# Reading a Nanobody Interface on a SnoaL-like Domain

The surface covered by this binder is made mostly of neighboring strands, with one short loop at its edge. It is a mixed surface: greasy patches of isoleucine, leucine, valine and alanine lie among acidic glutamates and basic arginines. A binder therefore has to offer nonpolar side chains in some places and polar or charged ones in others.

The target is a SnoaL-like domain-containing protein from Pararhodobacter, and the binder is a nanobody, a single antibody domain with three variable loops (CDR1 to CDR3). Every structure and every binding change below was computed by a predictive model; none was measured in a laboratory.

Target sequence: MPDTPTPELPPLIGTFVGAMHRGDVAAMLACLAPDIHLTRIDDGQVTAEARGLSAVAALIGHEMQAPTRRGWELREIRSAGETTLVEIAVVEHPGPGIERRSRGAVSFRLRPDGLIQRLVEEV

Starting nanobody: DVQLVESGGGVVQPGGSLRLSCVASGYTLSFYLVGWYRQAPGKEREKVAHIMFSGNTYYADSAKGRFTISRDESKNTVYLQMNSLRPEDTAAYYCRASDLLEGKRYWGQGTLVTVSS

Structure prediction before any mutation:
Amino acid sequence: MPDTPTPELPPLIGTFVGAMHRGDVAAMLACLAPDIHLTRIDDGQVTAEARGLSAVAALIGHEMQAPTRRGWELREIRSAGETTLVEIAVVEHPGPGIERRSRGAVSFRLRPDGLIQRLVEEV
Amino acid sequence: DVQLVESGGGVVQPGGSLRLSCVASGYTLSFYLVGWYRQAPGKEREKVAHIMFSGNTYYADSAKGRFTISRDESKNTVYLQMNSLRPEDTAAYYCRASDLLEGKRYWGQGTLVTVSS
């Protein structure tokens, strides 16, 4: 049935995205494996990379304190084995009355217990 | 492992057209974000366009209305059709592919485009 309707997000991916939109850092971290590897790429350049929960917590915590938080609008979802690919629009509000939108993708690799082990965001 | 080979660059007069090709070997493009980037001498590399695994496209402002990115999965090839070329489009053009399943990224070696009278 995944080739006809839009596939549902795996539970912890859904929880992670919801927590991100609420700014709930603790809930985001609870979705991640202890050996999480997170990479962000912007215009072909790595702009953030963190390995392990401690480093990822520092990265996410810093980002959530920024005056301009990023939001994801989820569009297309595709699963292949342990990986979920999500096409996203990244939405930012860098100033009053200003909205910036970019197109990209996020991949999530899951452990068998559902925890997110690899996260790659590319715009 | 994976190799990307660009072709189709050359010298063209202003107002002319070129079609760049990026051929991938070793895998299919079904799960890739593929983009074209360019770098003029003394400038930073910039994105020109990309195409998603869904077929959805993005264009930089400088490319909109003049360039078209497309793909042919049967040939493992992504194209950049460049029309109405201007001297400012002179650059080395690079194909970049992101393997979104494996988290691996690849660059081609580039193809030179020169727009001059």

Numbering runs sequentially along each chain as shown, not by an antibody scheme.

In the starting model, the nanobody's CDR2 lay along the target's Glu76, Arg78, Leu85 and Glu87, with Met52 also reaching Gly104 and Ala105. In CDR3, Leu100 covered the target's Leu85 and Ala105, Arg96 formed a salt bridge with Glu122, and Arg105 met Ile41. Phe31 in CDR1 sat over Arg78, Ala80 and Leu85. Each variant below was compared with the running best, which at first was this starting design.

## 1. Met52→Glu with Arg96→Lys

This variant changed Met52 in CDR2 and Arg96 in CDR3 together. Predicted affinity was lower, so the running best stayed as it was. Met52 had rested on the target's Glu87, Gly104 and Ala105, while Arg96 touched Gly44 and paired with Glu122. The model gave no reliable placement for either new side chain. One possible reason is that Glu52 brought a negative charge toward the target's negative Glu87, but the two substitutions were not separated.

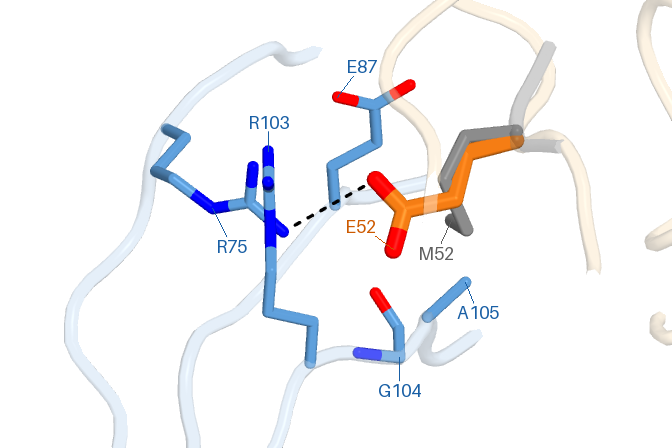
Close-up of Met52→Glu, with the old side chain in gray, the new one in orange, and target residues including Glu87, Arg103, Gly104 and Ala105 in blue. In every panel, a dashed line is a polar contact in that particular model; the description keeps to bonds found in a majority of the models.

## 2. Leu100→Trp

Here the leucine at position 100, in CDR3, became a much larger aromatic residue. The substitution was predicted to be tolerated, with no real change in binding, and it was not carried forward. Leu100 had contacted the target's Leu85 and Ala105, and its backbone had hydrogen-bonded to Ser107. Trp100 instead covered Arg78, Ser79, Ala80, Thr83 and Leu85, and the whole pose shifted. The nanobody's Tyr32 gained contacts with Leu85, Ala105 and Glu122, while Ser30 and Phe31 lost some of theirs. These gains and losses may roughly have cancelled.

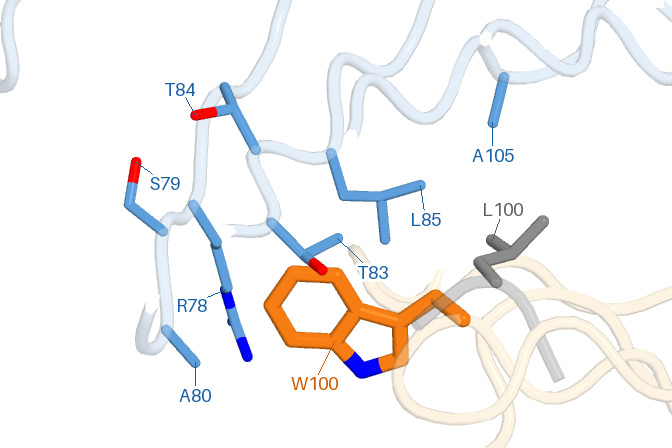
Close-up of Leu100→Trp beside target residues including Arg78, Thr83, Leu85 and Ala105.

## 3. Ser54→Val

Ser54, in CDR2, was replaced by valine, which is similar in size but nonpolar. Computed binding went down sharply, and the running best was kept. The serine had sat against the target's Glu76 and hydrogen-bonded to Glu87. No dependable position was predicted for Val54, so its contacts are unknown. The likely reason is polarity: valine's side chain cannot form a hydrogen bond, and this part of the target is acidic.

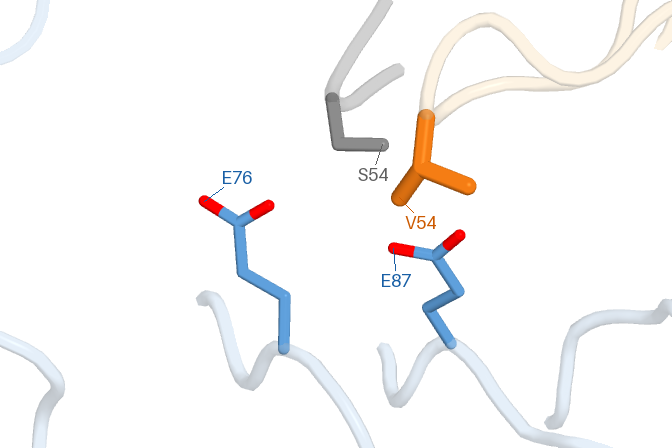
Close-up of Ser54→Val beside the target's Glu76 and Glu87.

## 4. Phe31→Asn

In CDR1, the aromatic Phe31 gave way to a smaller, polar asparagine. The change was predicted to be harmless, leaving binding about level, and the running best did not change. Phe31 had covered the target's Arg78, Ala80 and Leu85; Asn31 made only slight contact with Arg78 and Leu85. Losing that much contact at so little predicted cost suggests that the phenylalanine contributed little here.

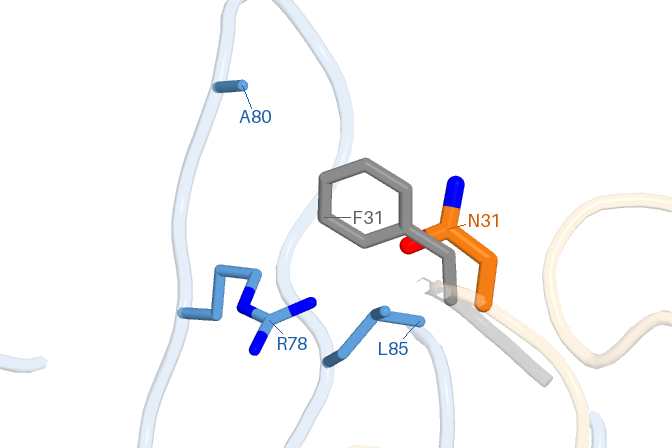
Close-up of Phe31→Asn beside the target's Arg78, Ala80 and Leu85.

## 5. Phe31→Asp

The same CDR1 position was next given a negative charge. Predicted affinity was again about the same, and the substitution was not kept. Asp31 exchanged the phenylalanine's broad contact for a salt bridge with the target's Arg78, a natural match of opposite charges. Leu33 of the nanobody also came to rest on Glu122. The new ion pair may have made up for the lost nonpolar contact, though asparagine had managed as well without one.

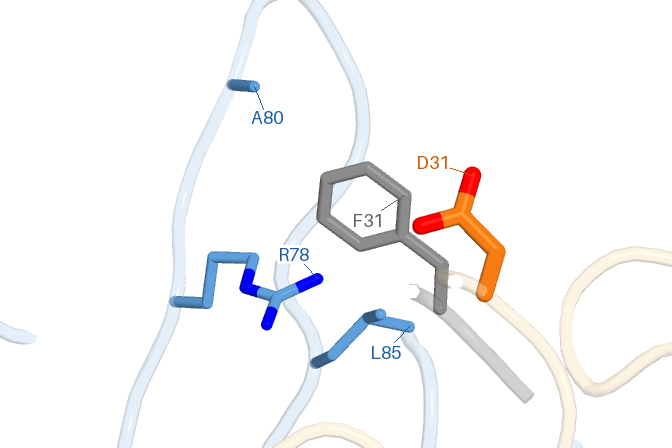
Close-up of Phe31→Asp beside the target's Arg78, Ala80 and Leu85.

## 6. Met52→Thr with Leu100→Val

This variant shortened two nonpolar side chains at once, Met52 in CDR2 and Leu100 in CDR3. The pair was predicted to be severely damaging, and the running best stood. Both residues had touched the target's Ala105; Met52 also met Glu87 and Gly104, and Leu100 met Leu85. Neither replacement was placed with confidence. Smaller side chains probably covered less of this surface, but the result cannot be assigned to one position.

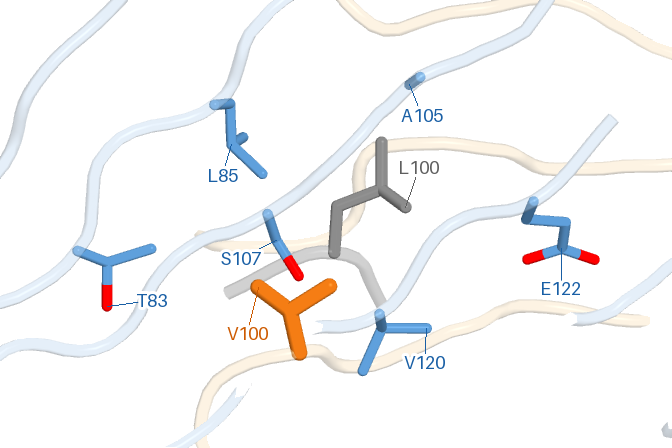
Close-up of Leu100→Val beside target residues including Leu85, Ala105, Ser107 and Val120.

## 7. Phe31→Ile

Position 31 in CDR1 was changed once more, this time to a branched nonpolar residue. The substitution was predicted to weaken binding, so Phe31 remained in the running best. The phenylalanine had lain over the target's Arg78, Ala80 and Leu85, whereas the model could not settle on a placement for Ile31. The contacts do not explain the drop: asparagine, which hardly touched the target, had been tolerated at this same position.

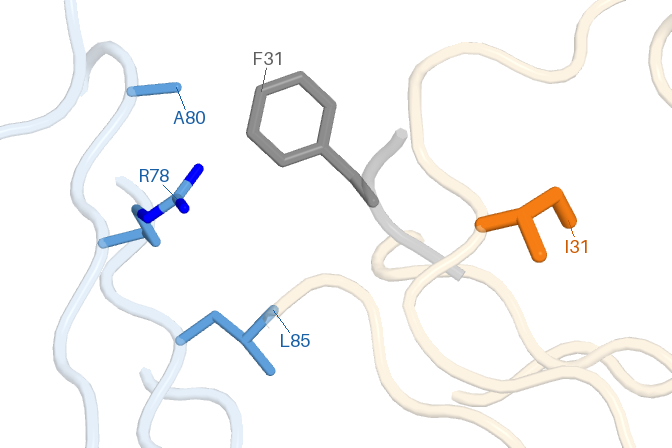
Close-up of Phe31→Ile beside the target's Arg78, Ala80 and Leu85.

## 8. Met52→Tyr

At position 52 in CDR2, the flexible methionine became a tyrosine. Computed binding went up, and this variant became the running best. Tyr52 kept the methionine's contacts with the target's Glu87, Gly104 and Ala105 and added Arg103. Nearby, Leu33 gained contact with Glu122 and the backbone of Ser54 hydrogen-bonded to Glu87, while His50 lost Arg103 and Asn56 lost some contact with Glu87. The larger aromatic ring probably helped by covering more of this patch.

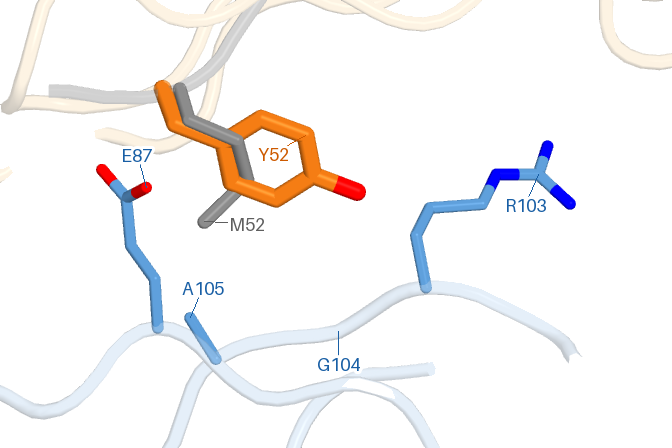
Close-up of Met52→Tyr beside the target's Glu87, Arg103, Gly104 and Ala105.

## 9. Asn56→Ser with Leu101→Pro

Two substitutions were added to the Tyr52 design: Asn56→Ser in CDR2 and Leu101→Pro in CDR3. Together they were predicted to be advantageous, and both were carried forward. Asn56 had hydrogen-bonded to the target's Glu87, while Ser56 only grazed Glu87 and Arg103. Pro101 kept the leucine's contact with Thr83 and added Leu85. Leu100 also reached Val120, and the backbone of Phe53 hydrogen-bonded to Glu87, although Lys47 lost its salt bridge with Asp43. Proline's rigidity may have steadied CDR3, but the gain belongs to the pair.

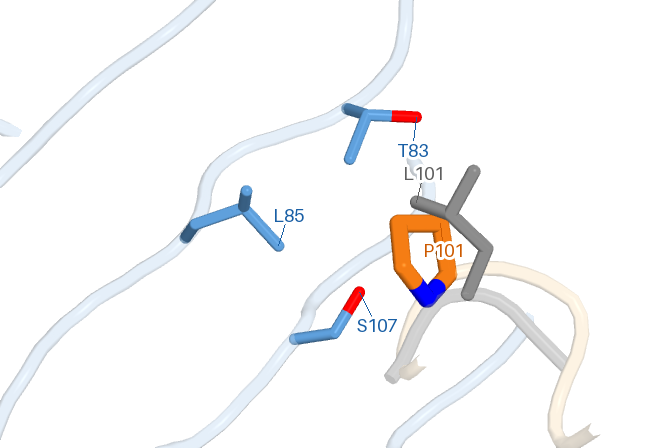
Close-up of Leu101→Pro beside the target's Thr83, Leu85 and Ser107.

## 10. Tyr52→Thr

The tyrosine now at position 52 was replaced by the much smaller threonine. Predicted affinity was far lower, and Tyr52 was retained. Thr52 still touched the target's Glu87 and even hydrogen-bonded to it, but contact with Arg103, Gly104 and Ala105 was gone. Leu100 also lost Ala105 and Val120, and Phe53 lost its backbone hydrogen bond to Glu87. This was a single substitution, so it points to the tyrosine's size and aromatic ring as the likely loss.

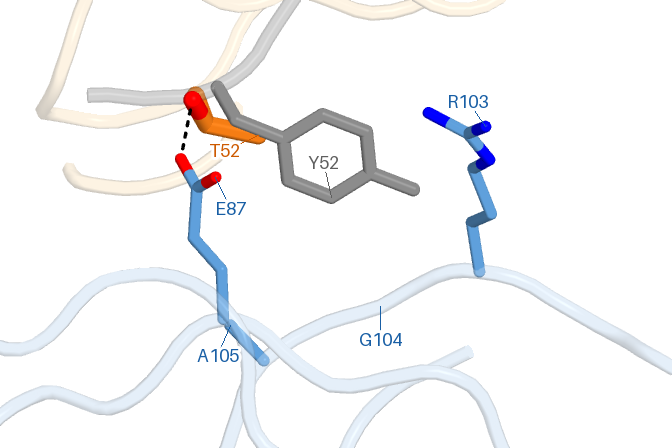
Close-up of Tyr52→Thr beside the target's Glu87, Arg103, Gly104 and Ala105.

## 11. Tyr52→His with Arg96→Lys

This variant put a smaller, more polar ring at position 52 and a lysine at position 96. The combination was predicted to be very harmful, and neither change was kept. His52 held on to the target's Glu87, Arg103 and Gly104 but lost Ala105. Lys96 kept the salt bridge with Glu122 but not the contact with Gly44. Elsewhere, Tyr37 lost its contacts with Asp43 and Gly44. Histidine may simply have filled the patch less well, though the lysine could share the blame.

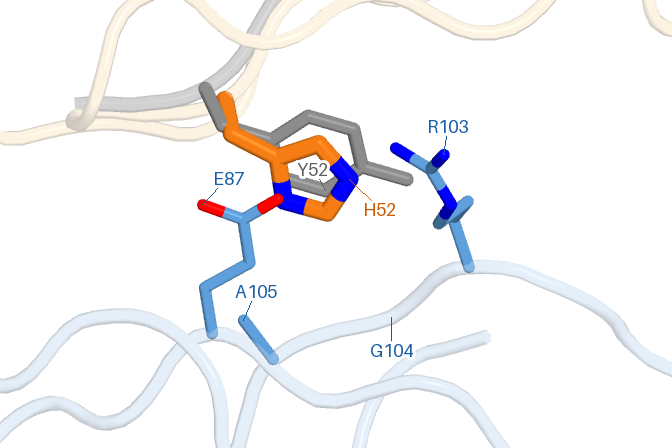
Close-up of Tyr52→His beside the target's Glu87, Arg103, Gly104 and Ala105.

## 12. Arg105→Leu

Near the end of CDR3, the positively charged Arg105 became leucine. The substitution was predicted to strengthen binding, and the variant became the running best. Arg105 had touched only the target's Ile41, whereas Leu105 met Ile41, Gly44 and Gln45. Lys47 regained its salt bridge with Asp43, and the backbone of Glu102 hydrogen-bonded to Arg118. A nonpolar side chain probably suited the neighborhood of Ile41 better than a charged one that had no acidic partner in the model.

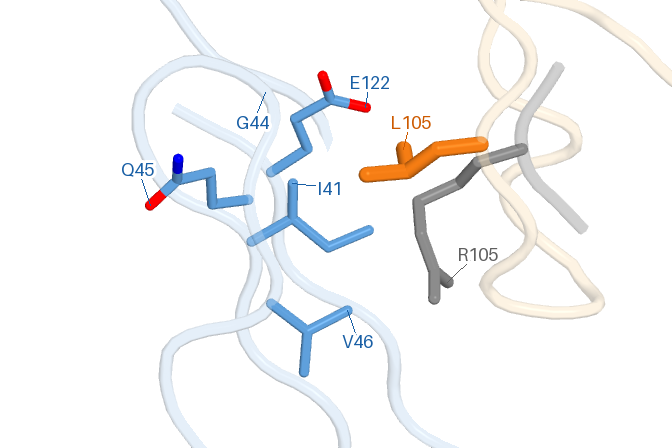
Close-up of Arg105→Leu beside target residues including Ile41, Gly44 and Gln45.

## 13. Phe53→Tyr with Pro101→Arg

Phe53 in CDR2 gained a hydroxyl group as tyrosine, while Pro101 in CDR3 became arginine. Computed binding went down, and the running best was unchanged. Tyr53 formed new side-chain hydrogen bonds to the backbone of the target's Glu76, Leu85 and Glu87 and kept most of the phenylalanine's contacts. Arg101, however, met its surroundings only lightly, and Leu100 lost Ala105, Val106 and Ser107 as packing partners. Arg101 lay near the target's Arg109 and Arg118, so like charges may have counted against it, but the pair was not split.

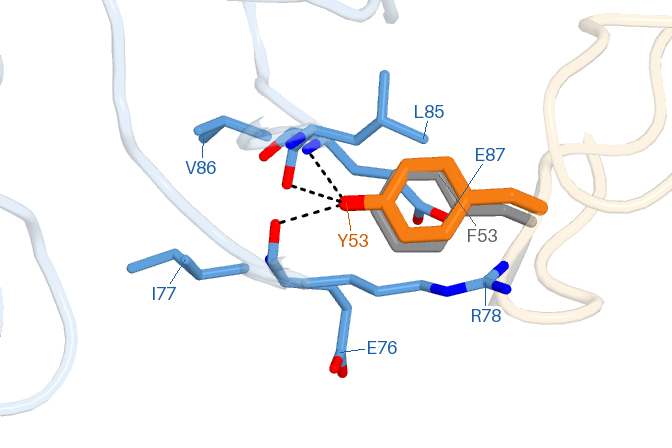
Close-up of Phe53→Tyr beside target residues including Glu76, Arg78, Leu85 and Glu87.

## 14. Leu33→Arg

In CDR1, the nonpolar Leu33 was exchanged for a long, positively charged arginine. This was predicted to be highly damaging, and Leu33 stayed. Arg33 still touched the target's Glu122, yet no salt bridge appeared despite the opposite charges. Tyr37 lost its contacts with Asp43 and Gly44, and Tyr58 lost Arg103. A likely reason is that a bulky charge fitted poorly where a compact nonpolar side chain had been.

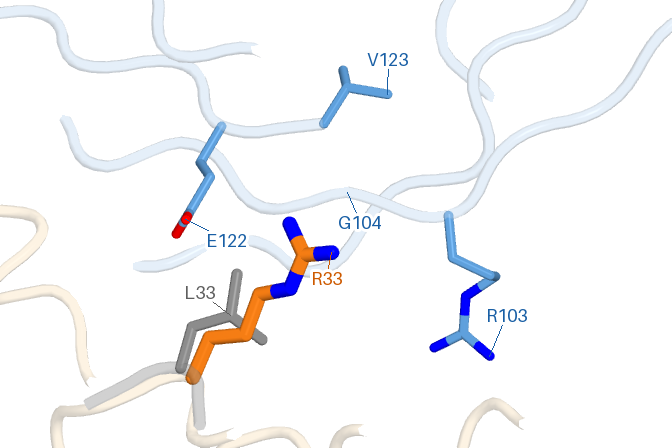
Close-up of Leu33→Arg beside the target's Arg103, Gly104, Glu122 and Val123.

## 15. Glu102→Thr

Glu102, in CDR3, was replaced by the smaller, uncharged threonine. The swap was predicted to be harmless, with binding essentially level, and it was not adopted. The contact at this position was a hydrogen bond from the nanobody's backbone to the target's Arg118, and it survived, which may be why the side chain mattered little. Leu100 did lose Ala105, Val106 and Ser107, a loss that the unchanged prediction leaves unexplained.

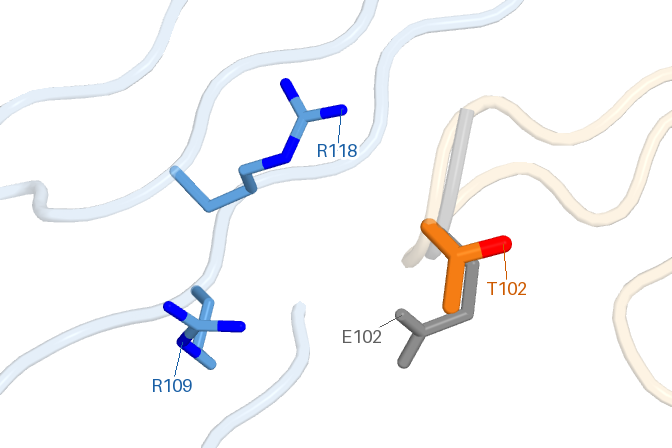
Close-up of Glu102→Thr beside the target's Arg109 and Arg118.

## 16. Leu33→Ile

The last variant returned to position 33 in CDR1 with a residue of the same size and character as leucine. Predicted affinity was about the same, and the running best kept Leu33. Ile33 held the contact with the target's Glu122 and added Ala105. Such a conservative change probably preserved what the position needs.

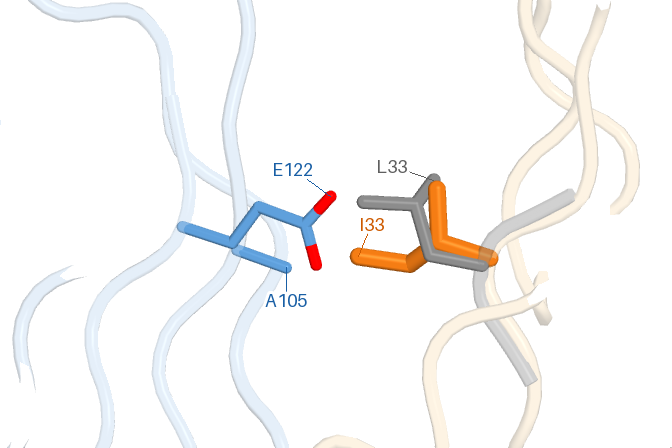
Close-up of Leu33→Ile beside the target's Ala105 and Glu122.

## The best design

The overall best was the variant reached with Arg105→Leu. It carried four substitutions relative to the start: Met52→Tyr, Asn56→Ser, Leu101→Pro and Arg105→Leu. Its predicted affinity was far higher than that of the starting design, and its modelled interface was confident.

Final nanobody: DVQLVESGGGVVQPGGSLRLSCVASGYTLSFYLVGWYRQAPGKEREKVAHIYFSGSTYYADSAKGRFTISRDESKNTVYLQMNSLRPEDTAAYYCRASDLPEGKLYWGQGTLVTVSS

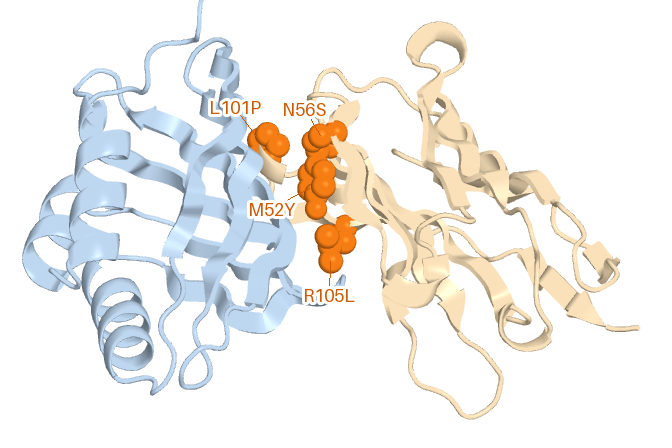
The whole final complex, with the target in pale blue, the nanobody in pale orange, and the side chains that differ from the start as orange spheres.

## What this target wants from a binder

The predictions favored a large aromatic side chain at position 52, over the target's Glu87, Arg103, Gly104 and Ala105. Tyrosine did better than methionine, and threonine was much worse. Histidine and glutamate also appeared in losing variants, but each came with Arg96→Lys.

Beside it, position 54 favored a small polar residue facing Glu76 and Glu87; valine was predicted to be costly. Position 105 favored nonpolar leucine near Ile41, Gly44 and Gln45. Position 33 accepted leucine or isoleucine but not arginine, even with Glu122 close by.

Other positions call for more caution. Ser56 and Pro101 helped as a pair, so their separate worth is unknown. Arg96 paired with Glu122 throughout, and lysine was tried there only in combination. Leu100 covered a nonpolar patch around Ala105 and Val120 in the final model; tryptophan was tolerated in the starting design, while valine was tested only alongside another change. Position 31 accepted phenylalanine, asparagine or aspartate, but not isoleucine, for no clear reason. Position 102 tolerated threonine.

In short, the predictions favor an aromatic residue at the center of CDR2, a small polar one next to it, and nonpolar side chains at positions 33 and 105. They advise against shrinking residue 52, removing the polar group at 54, or placing a positive charge at 33.